# Minibinder edits against a DUF2795 protein

The target was a DUF2795 domain-containing protein from Chloroflexota.

Target sequence: MANPHATKQDFESAFKGFHYPISKSGIYNMARDKGGIDREVARVLAEIPDQRYKNEDDIRSAVRTVYLSRGVLEEDLPI

Starting binder sequence: MKEELYLKLAKRIKKEAGDQLANQFSFAYERFKREGILSKESVSRFLINLSKHVEREGGDNKEKVRVLREAAIEVAKSEN

The two are predicted to dock like this:
């Protein structure tokens, strides 16, 4: 199992400019439209539940759960 | 890991640690099933790691941490 390579800044950059509430498809469309999103961040965002996200913390919790379910240790979370 | 143990623990986590943590547990359980890696090892590891994250967040989370760790122990002692 490889440790995450994305950084906290990579996630901050990916979330920049979102307008809440935002759906999973909205996240994808925003990411695609602005470009330059880290590849690992994009893959993780593709795995979060398909739901409306009320705020950035809501997305962050979903991302953490994806990493933890992959077996990433808590101390190694990039978010 | 057996489904009846999962249902029992999901109810306990929801009641004693809250909806958010119960939803995170259910997400991980369903992911493990879908990917064919569901086991007492994968579930107990997830619960321990989740408890460490809850502990790091700070605040008055001692009961949530305890609930998650006790669930992890019960899973680790169970049969696959």

All structures and binding effects described here were predicted by computation, and none was measured experimentally.

## Step 1: Ala28 to Leu and His53 to Asp

Changing Ala28 to Leu and His53 to Asp in the starting binder, the first parent, gave a large predicted loss. Ala28 in helix 2 had only grazed target Ser69, while His53 in helix 3 had rested against target Arg64. The variant could not be placed reliably, and neither edit could be blamed alone.

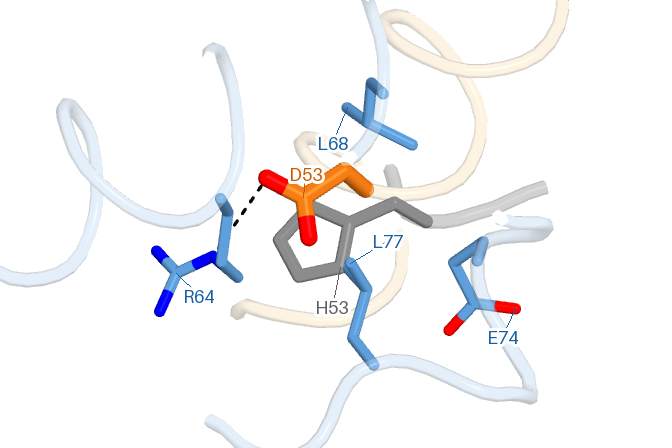
His53 to Asp, with the old side chain in gray, the new one in orange, and target Arg64, Leu68, Glu74 and Leu77 in blue. Each close-up shows one of several predicted models, with close polar atoms joined by dashes; the description keeps to bonds found in a majority of the models.

## Step 2: Asn49 to Phe

Asn49 to Phe, in helix 3, was computed to be strongly unfavorable. The asparagine had lain against target Leu68 and Leu73 and hydrogen-bonded to the backbone of target Glu74. A phenyl ring needs more room and cannot make that bond, which may explain why no dependable complex emerged.

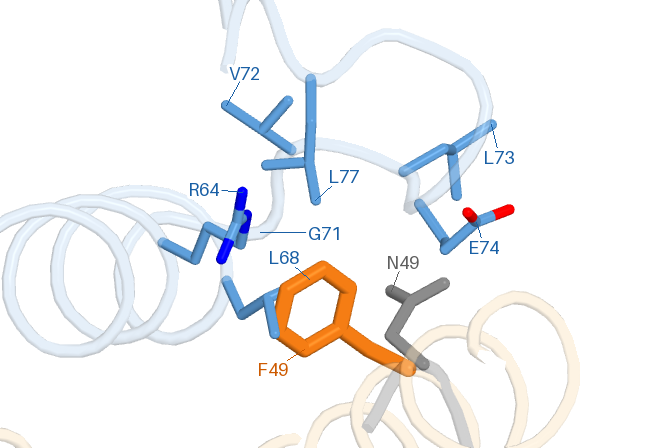
Asn49 to Phe, overlaid on the parent's pose, near target Leu68, Leu73 and Glu74.

## Step 3: Arg31 to Asn

The calculation disfavored Arg31 to Asn in helix 2. The arginine had formed a salt bridge with target Glu47 and had both packed against and hydrogen-bonded to target Ser69. Asparagine kept only the hydrogen bond. Losing reach and charge apparently cost more than was gained by removing a like charge near target Arg70.

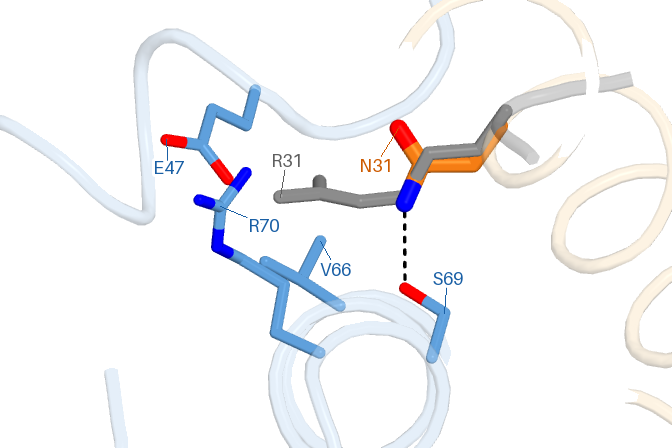
Arg31 to Asn, with target Glu47, Val66, Ser69 and Arg70.

## Step 4: Leu50 to Ile

Leu50 to Ile was predicted to be tolerated, with no clear change, and the parent was retained. Both isomers touched target Leu68 from helix 3, suggesting that this hydrophobic contact could accept either branching pattern.

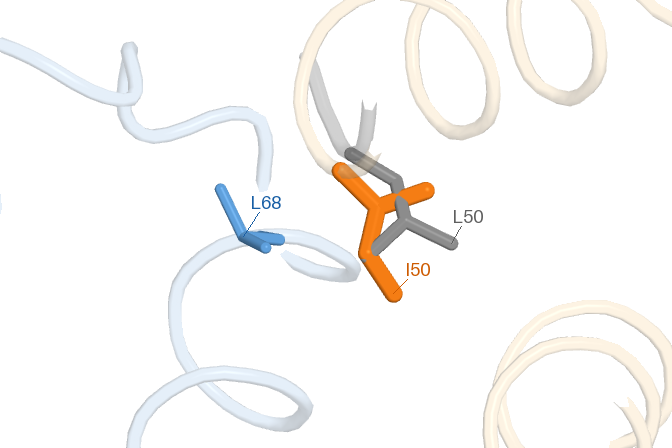
Leu50 to Ile beside target Leu68.

## Step 5: Ala28 to Phe

Ala28 to Phe was predicted to destabilize the complex severely. Alanine had made only marginal contact with target Ser69, and the variant had no trustworthy binding geometry. The position probably had little room for bulk, a reading also consistent with the leucine in step 1.

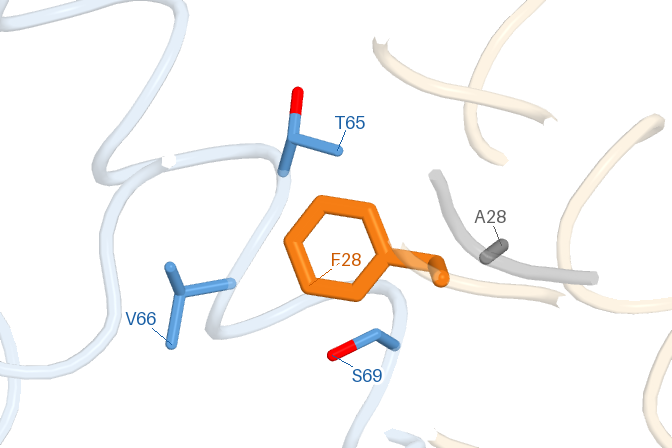
Ala28 to Phe near target Thr65, Val66 and Ser69.

## Step 6: Asn49 to Thr

A large predicted loss followed from Asn49 to Thr. As with phenylalanine, the binder's placement became uncertain. Threonine is small and polar, but it branches close to the main chain and has a shorter reach. The two results suggested a need for asparagine's particular geometry to meet the backbone of target Glu74.

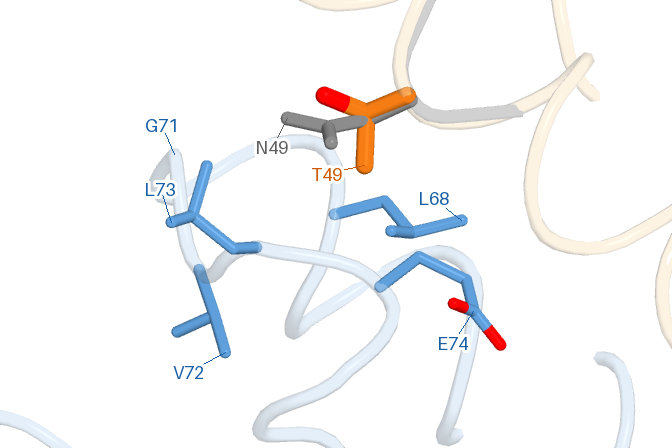
Asn49 to Thr, overlaid on the parent's pose, near target Leu68, Leu73 and Glu74.

## Step 7: Arg31 to Lys

Arg31 to Lys was computed to be favorable and was carried forward. Lysine preserved the salt bridge to target Glu47 and the contacts with target Ser69, and it still lay near target Arg70. Binder Glu35 also came close to the like-charged target Glu47. These contacts did not explain the improvement.

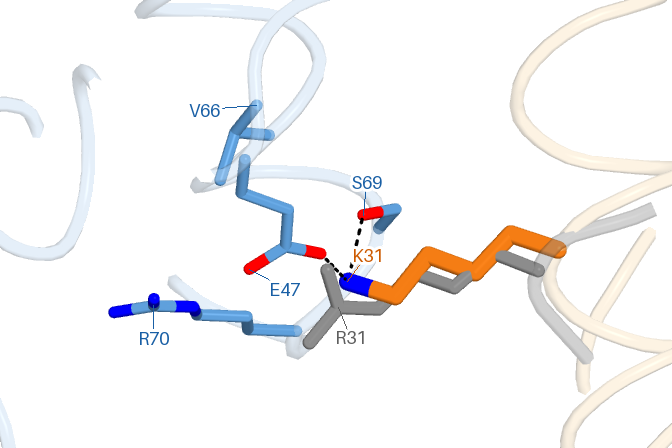
Arg31 to Lys, with target Glu47, Val66, Ser69 and Arg70.

## Step 8: Phe27 to Leu

Phe27 to Leu, in helix 2, was predicted to be highly damaging. The ring had covered target Pro49, Thr65 and Val66, and no convincing arrangement was found without it. Hydrophobicity alone seemed insufficient, perhaps because this patch called for a broad, flat surface.

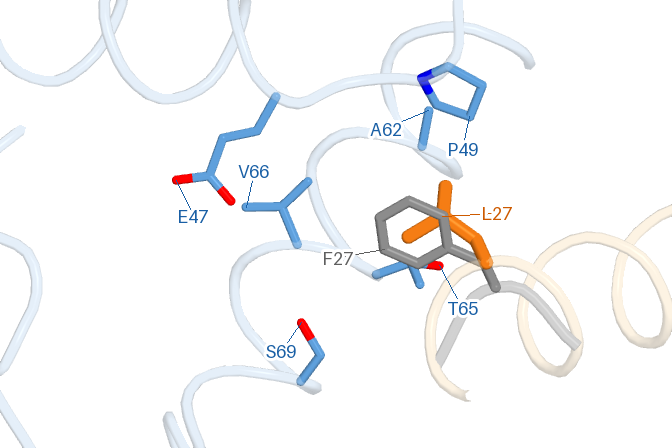
Phe27 to Leu near target Pro49, Thr65 and Val66.

## Step 9: Arg45 to His

Arg45 to His brought a predicted gain, and this variant became the parent. The arginine in helix 3 had made no lasting contact with the target, whereas histidine settled against target Gly71. Binder Asn49 also gained packing with target Glu74. Glycine leaves its backbone accessible, which may have suited a compact ring.

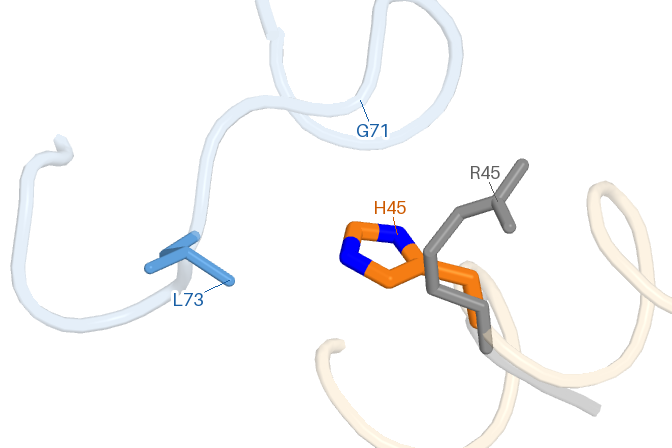
Arg45 to His beside target Gly71 and Leu73.

## Step 10: Phe27 to His

Phe27 to His was strongly disfavored by the calculation. Histidine still touched target Pro49 and Thr65 but no longer reached Val66. Binder Lys31 lost its salt bridge to target Glu47, and binder Phe46 lost contact with target Ser69, although binder Gln20 and Gln24 gained contacts with target Ser61. The smaller, more polar ring probably covered the nonpolar patch poorly.

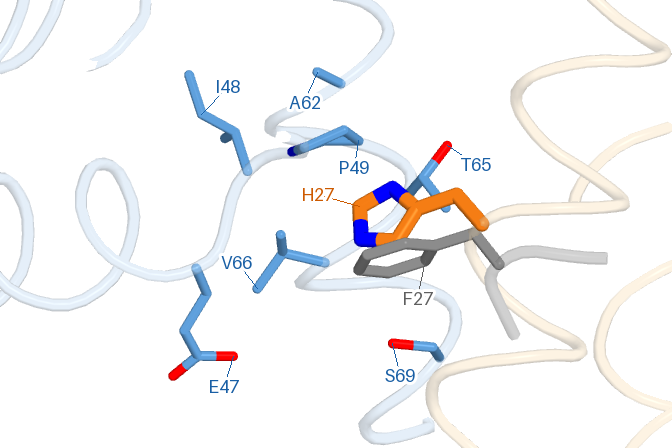
Phe27 to His, with target Glu47, Pro49, Thr65 and Val66.

## Step 11: Phe27 to Arg and His53 to Gln

Together, Phe27 to Arg and His53 to Gln were computed to be very unfavorable. They removed the rings that had met the target's Pro49 patch and Arg64, and the complex could not be modelled with confidence. A flexible, charged chain at position 27 was a plausible cause, but its effect was not isolated.

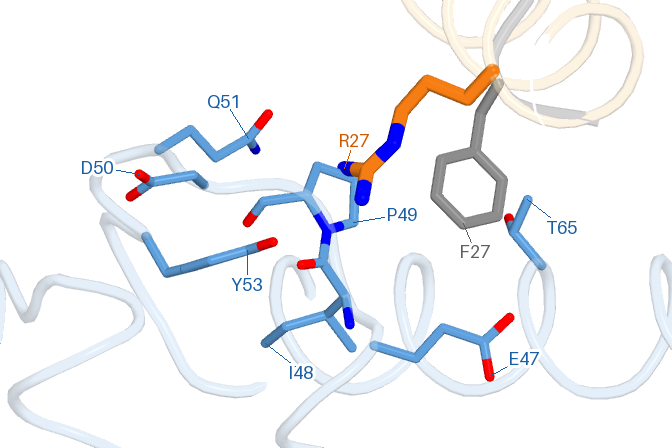
Phe27 to Arg, overlaid on the parent's pose, near target Glu47, Pro49, Asp50 and Thr65.

## Step 12: Phe27 to Trp and Ser39 to Thr

Phe27 to Trp with Ser39 to Thr was predicted to be advantageous, and both edits were kept. Tryptophan retained the packing against target Pro49, Thr65 and Val66 and extended it to Glu47 and Ser69. Binder His53 also picked up target Glu74. Binder residue 39, in a loop, had no persistent target contact in either form. The wider ring was therefore the likelier contributor, though neither edit was tested alone.

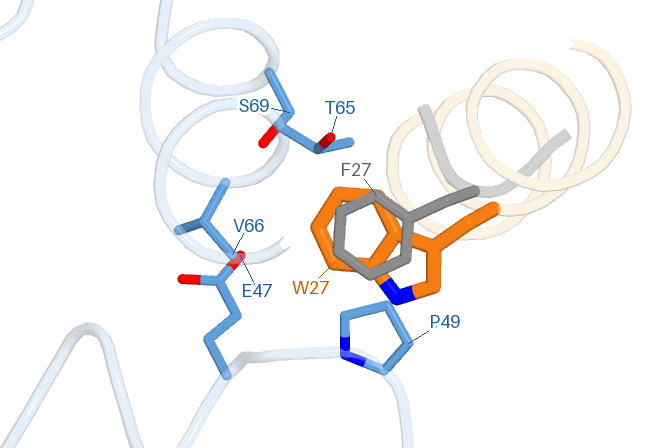
Phe27 to Trp, with target Glu47, Pro49, Thr65, Val66 and Ser69.

## Step 13: Trp27 to Phe and Lys31 to Asn

Combining Trp27 to Phe with Lys31 to Asn produced a large predicted loss. The smaller ring gave up target Glu47 and Ser69 while adding Ile48, and Asn31 kept only a hydrogen bond to target Ser69. Binder His45 left target Gly71, and binder Gln24 traded packing against target Thr65 for contacts with Ser61. Both edits removed an interaction with target Glu47, so both may have contributed.

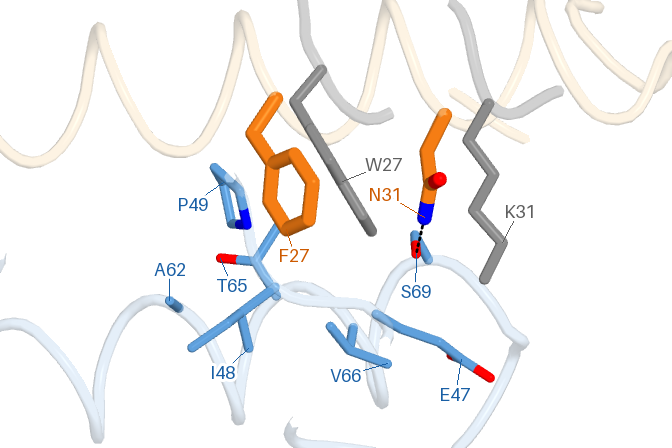
Trp27 to Phe and Lys31 to Asn, with target Glu47, Ile48, Pro49 and Ser69.

## Step 14: Lys31 to Met and Phe46 to Ala

The calculation heavily disfavored Lys31 to Met paired with Phe46 to Ala. Methionine had no charge to offer target Glu47, and alanine lacked the helix 3 ring that had spanned target Thr65, Leu68 and Ser69. No reliable binding mode remained, and the two effects could not be separated.

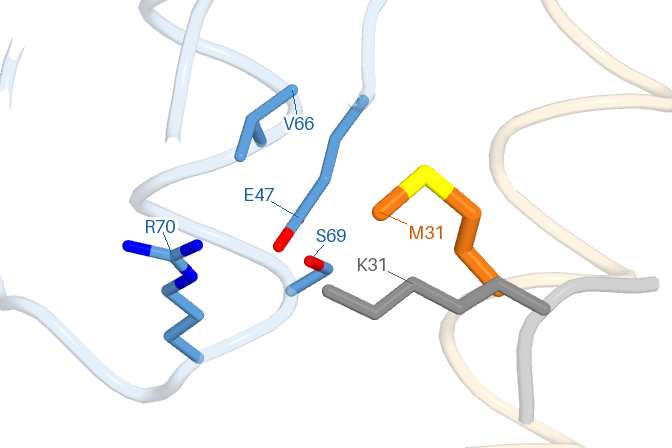
Lys31 to Met near target Glu47, Val66, Ser69 and Arg70.

## Step 15: Glu35 to Trp

Glu35 to Trp, in helix 2, was predicted to destabilize the complex greatly. The glutamate's only apparent interaction with the target had been its proximity to the like-charged Glu47, yet replacing it left the docking uncertain. The contacts did not account for this, although the indole's bulk may have been hard to accommodate.

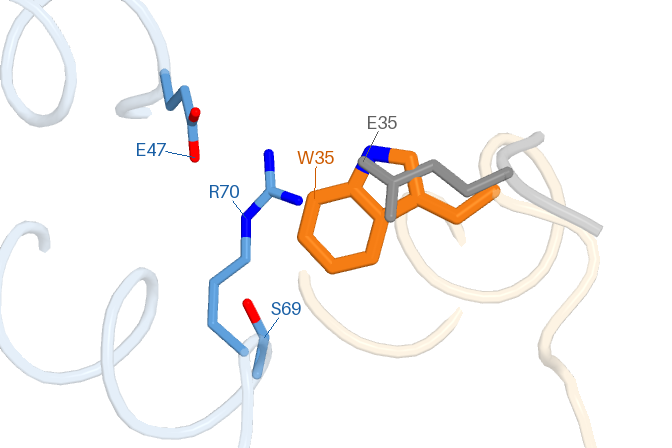
Glu35 to Trp near target Glu47, Ser69 and Arg70.

## Step 16: His53 to Val

The calculation favored His53 to Val, which joined the parent. Histidine had touched target Arg64 and Glu74, and valine kept only Glu74. Elsewhere, binder Gln24 gained a hydrogen bond to target Ser61 and binder His45 reached target Leu73, while binder Arg56 approached the like-charged target Arg64. The smaller side chain may have let the helices seat better overall.

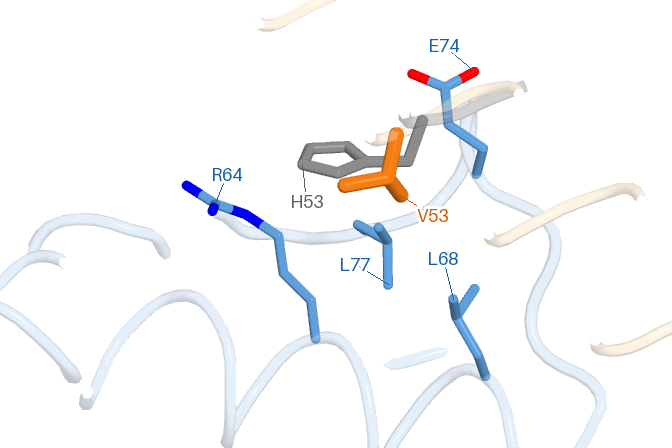
His53 to Val, with target Arg64, Leu68, Glu74 and Leu77.

## Step 17: Gln24 to Met and Lys52 to Ile

Gln24 to Met in helix 2 and Lys52 to Ile in helix 3 together gave a predicted loss. Methionine touched target Ser61 and Thr65 without glutamine's hydrogen bonds, while isoleucine kept the contact with target Glu74. Binder Glu57 replaced Gln20 as a hydrogen-bond partner of target Ser61, and binder Asn49 and Val53 gained packing with target Leu68. The lost glutamine bonds may have mattered most, but the edits were not separated.

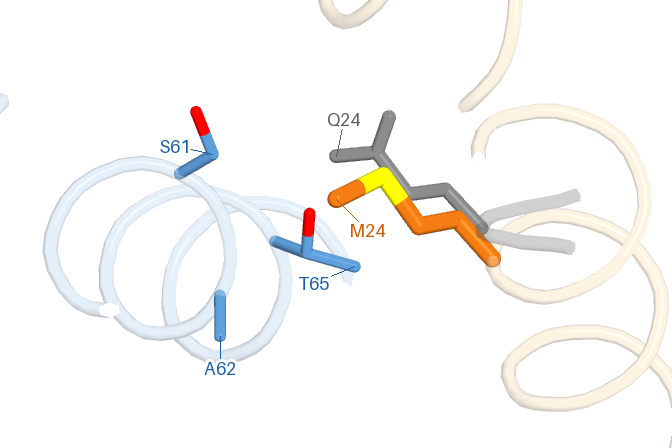
Gln24 to Met near target Ser61, Ala62 and Thr65.

## Step 18: Lys52 to Arg

Lys52 to Arg was computed to be roughly neutral and was not adopted. Both long, positively charged side chains lay against target Glu74, so the exchange appeared to offer nothing new.

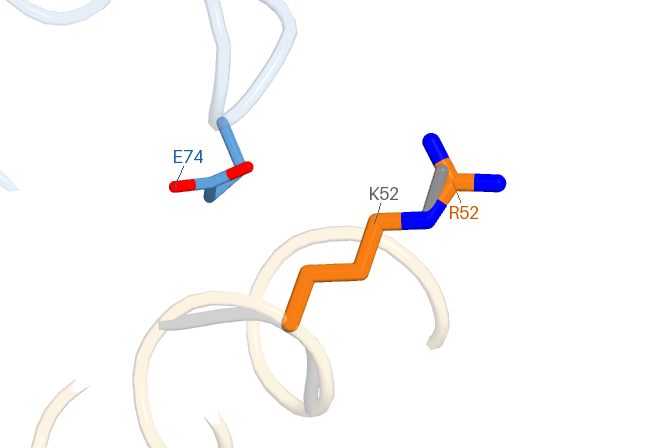
Lys52 to Arg beside target Glu74.

## Step 19: Phe46 to Gly

Phe46 to Gly was predicted to be severely damaging. Without the ring against target Thr65, Leu68 and Ser69, the binder found no well-defined position. Lost packing was a likely cause, consistent with the alanine in step 14, and glycine may also have weakened helix 3.

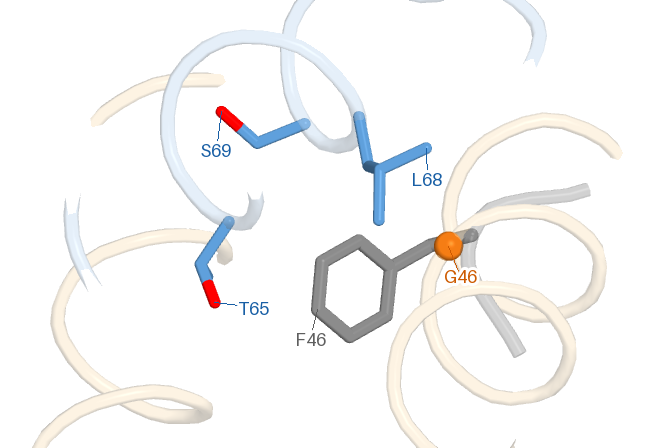
Phe46 to Gly, with target Thr65, Leu68 and Ser69.

## The final design

The best design was the variant from step 16, with a large predicted gain over the start. It carried Phe27 to Trp, Arg31 to Lys, Ser39 to Thr, Arg45 to His and His53 to Val, and its interface was modelled with confidence.

Final binder sequence: MKEELYLKLAKRIKKEAGDQLANQFSWAYEKFKREGILTKESVSHFLINLSKVVEREGGDNKEKVRVLREAAIEVAKSEN

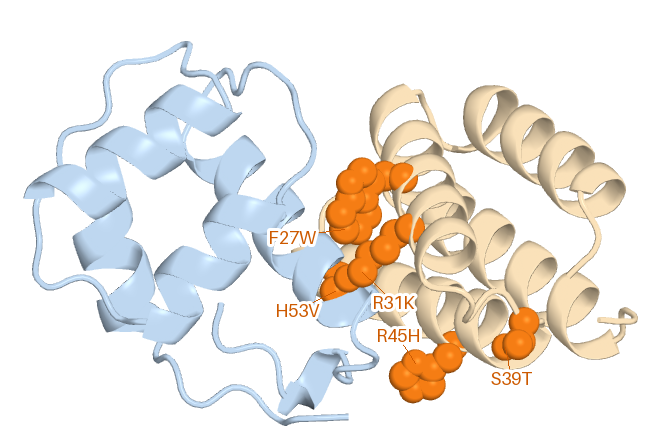
The final complex, with the target in pale blue, the binder in pale orange and side chains that differ from the start as orange spheres.

## What the predictions favored

The predictions favored aromatic packing from both binder helices around target Thr65 and Ser69. Position 27 suited a large, mostly nonpolar ring that also covered target Pro49 and Val66, with tryptophan in the best design. Binder Phe46 covered the side toward target Leu68, where either leucine or isoleucine served at position 50.

Around this core, the preferred binder had Asn49 bonded to the backbone of target Glu74, and Gln20 and Gln24 bonded to the target's Ser61 and Thr65 region. Lysine did best at position 31, although its salt bridge to target Glu47 was absent from the final model, leaving the reason uncertain. Compact side chains were favored at 45 (histidine) and 53 (valine), while 52 accepted lysine or arginine.

The calculations argued against bulk at binder positions 28 and 35, leucine or histidine at 27, asparagine at 31, removal of the Phe46 ring, and replacement of Asn49 with either a large ring or a short, branched side chain.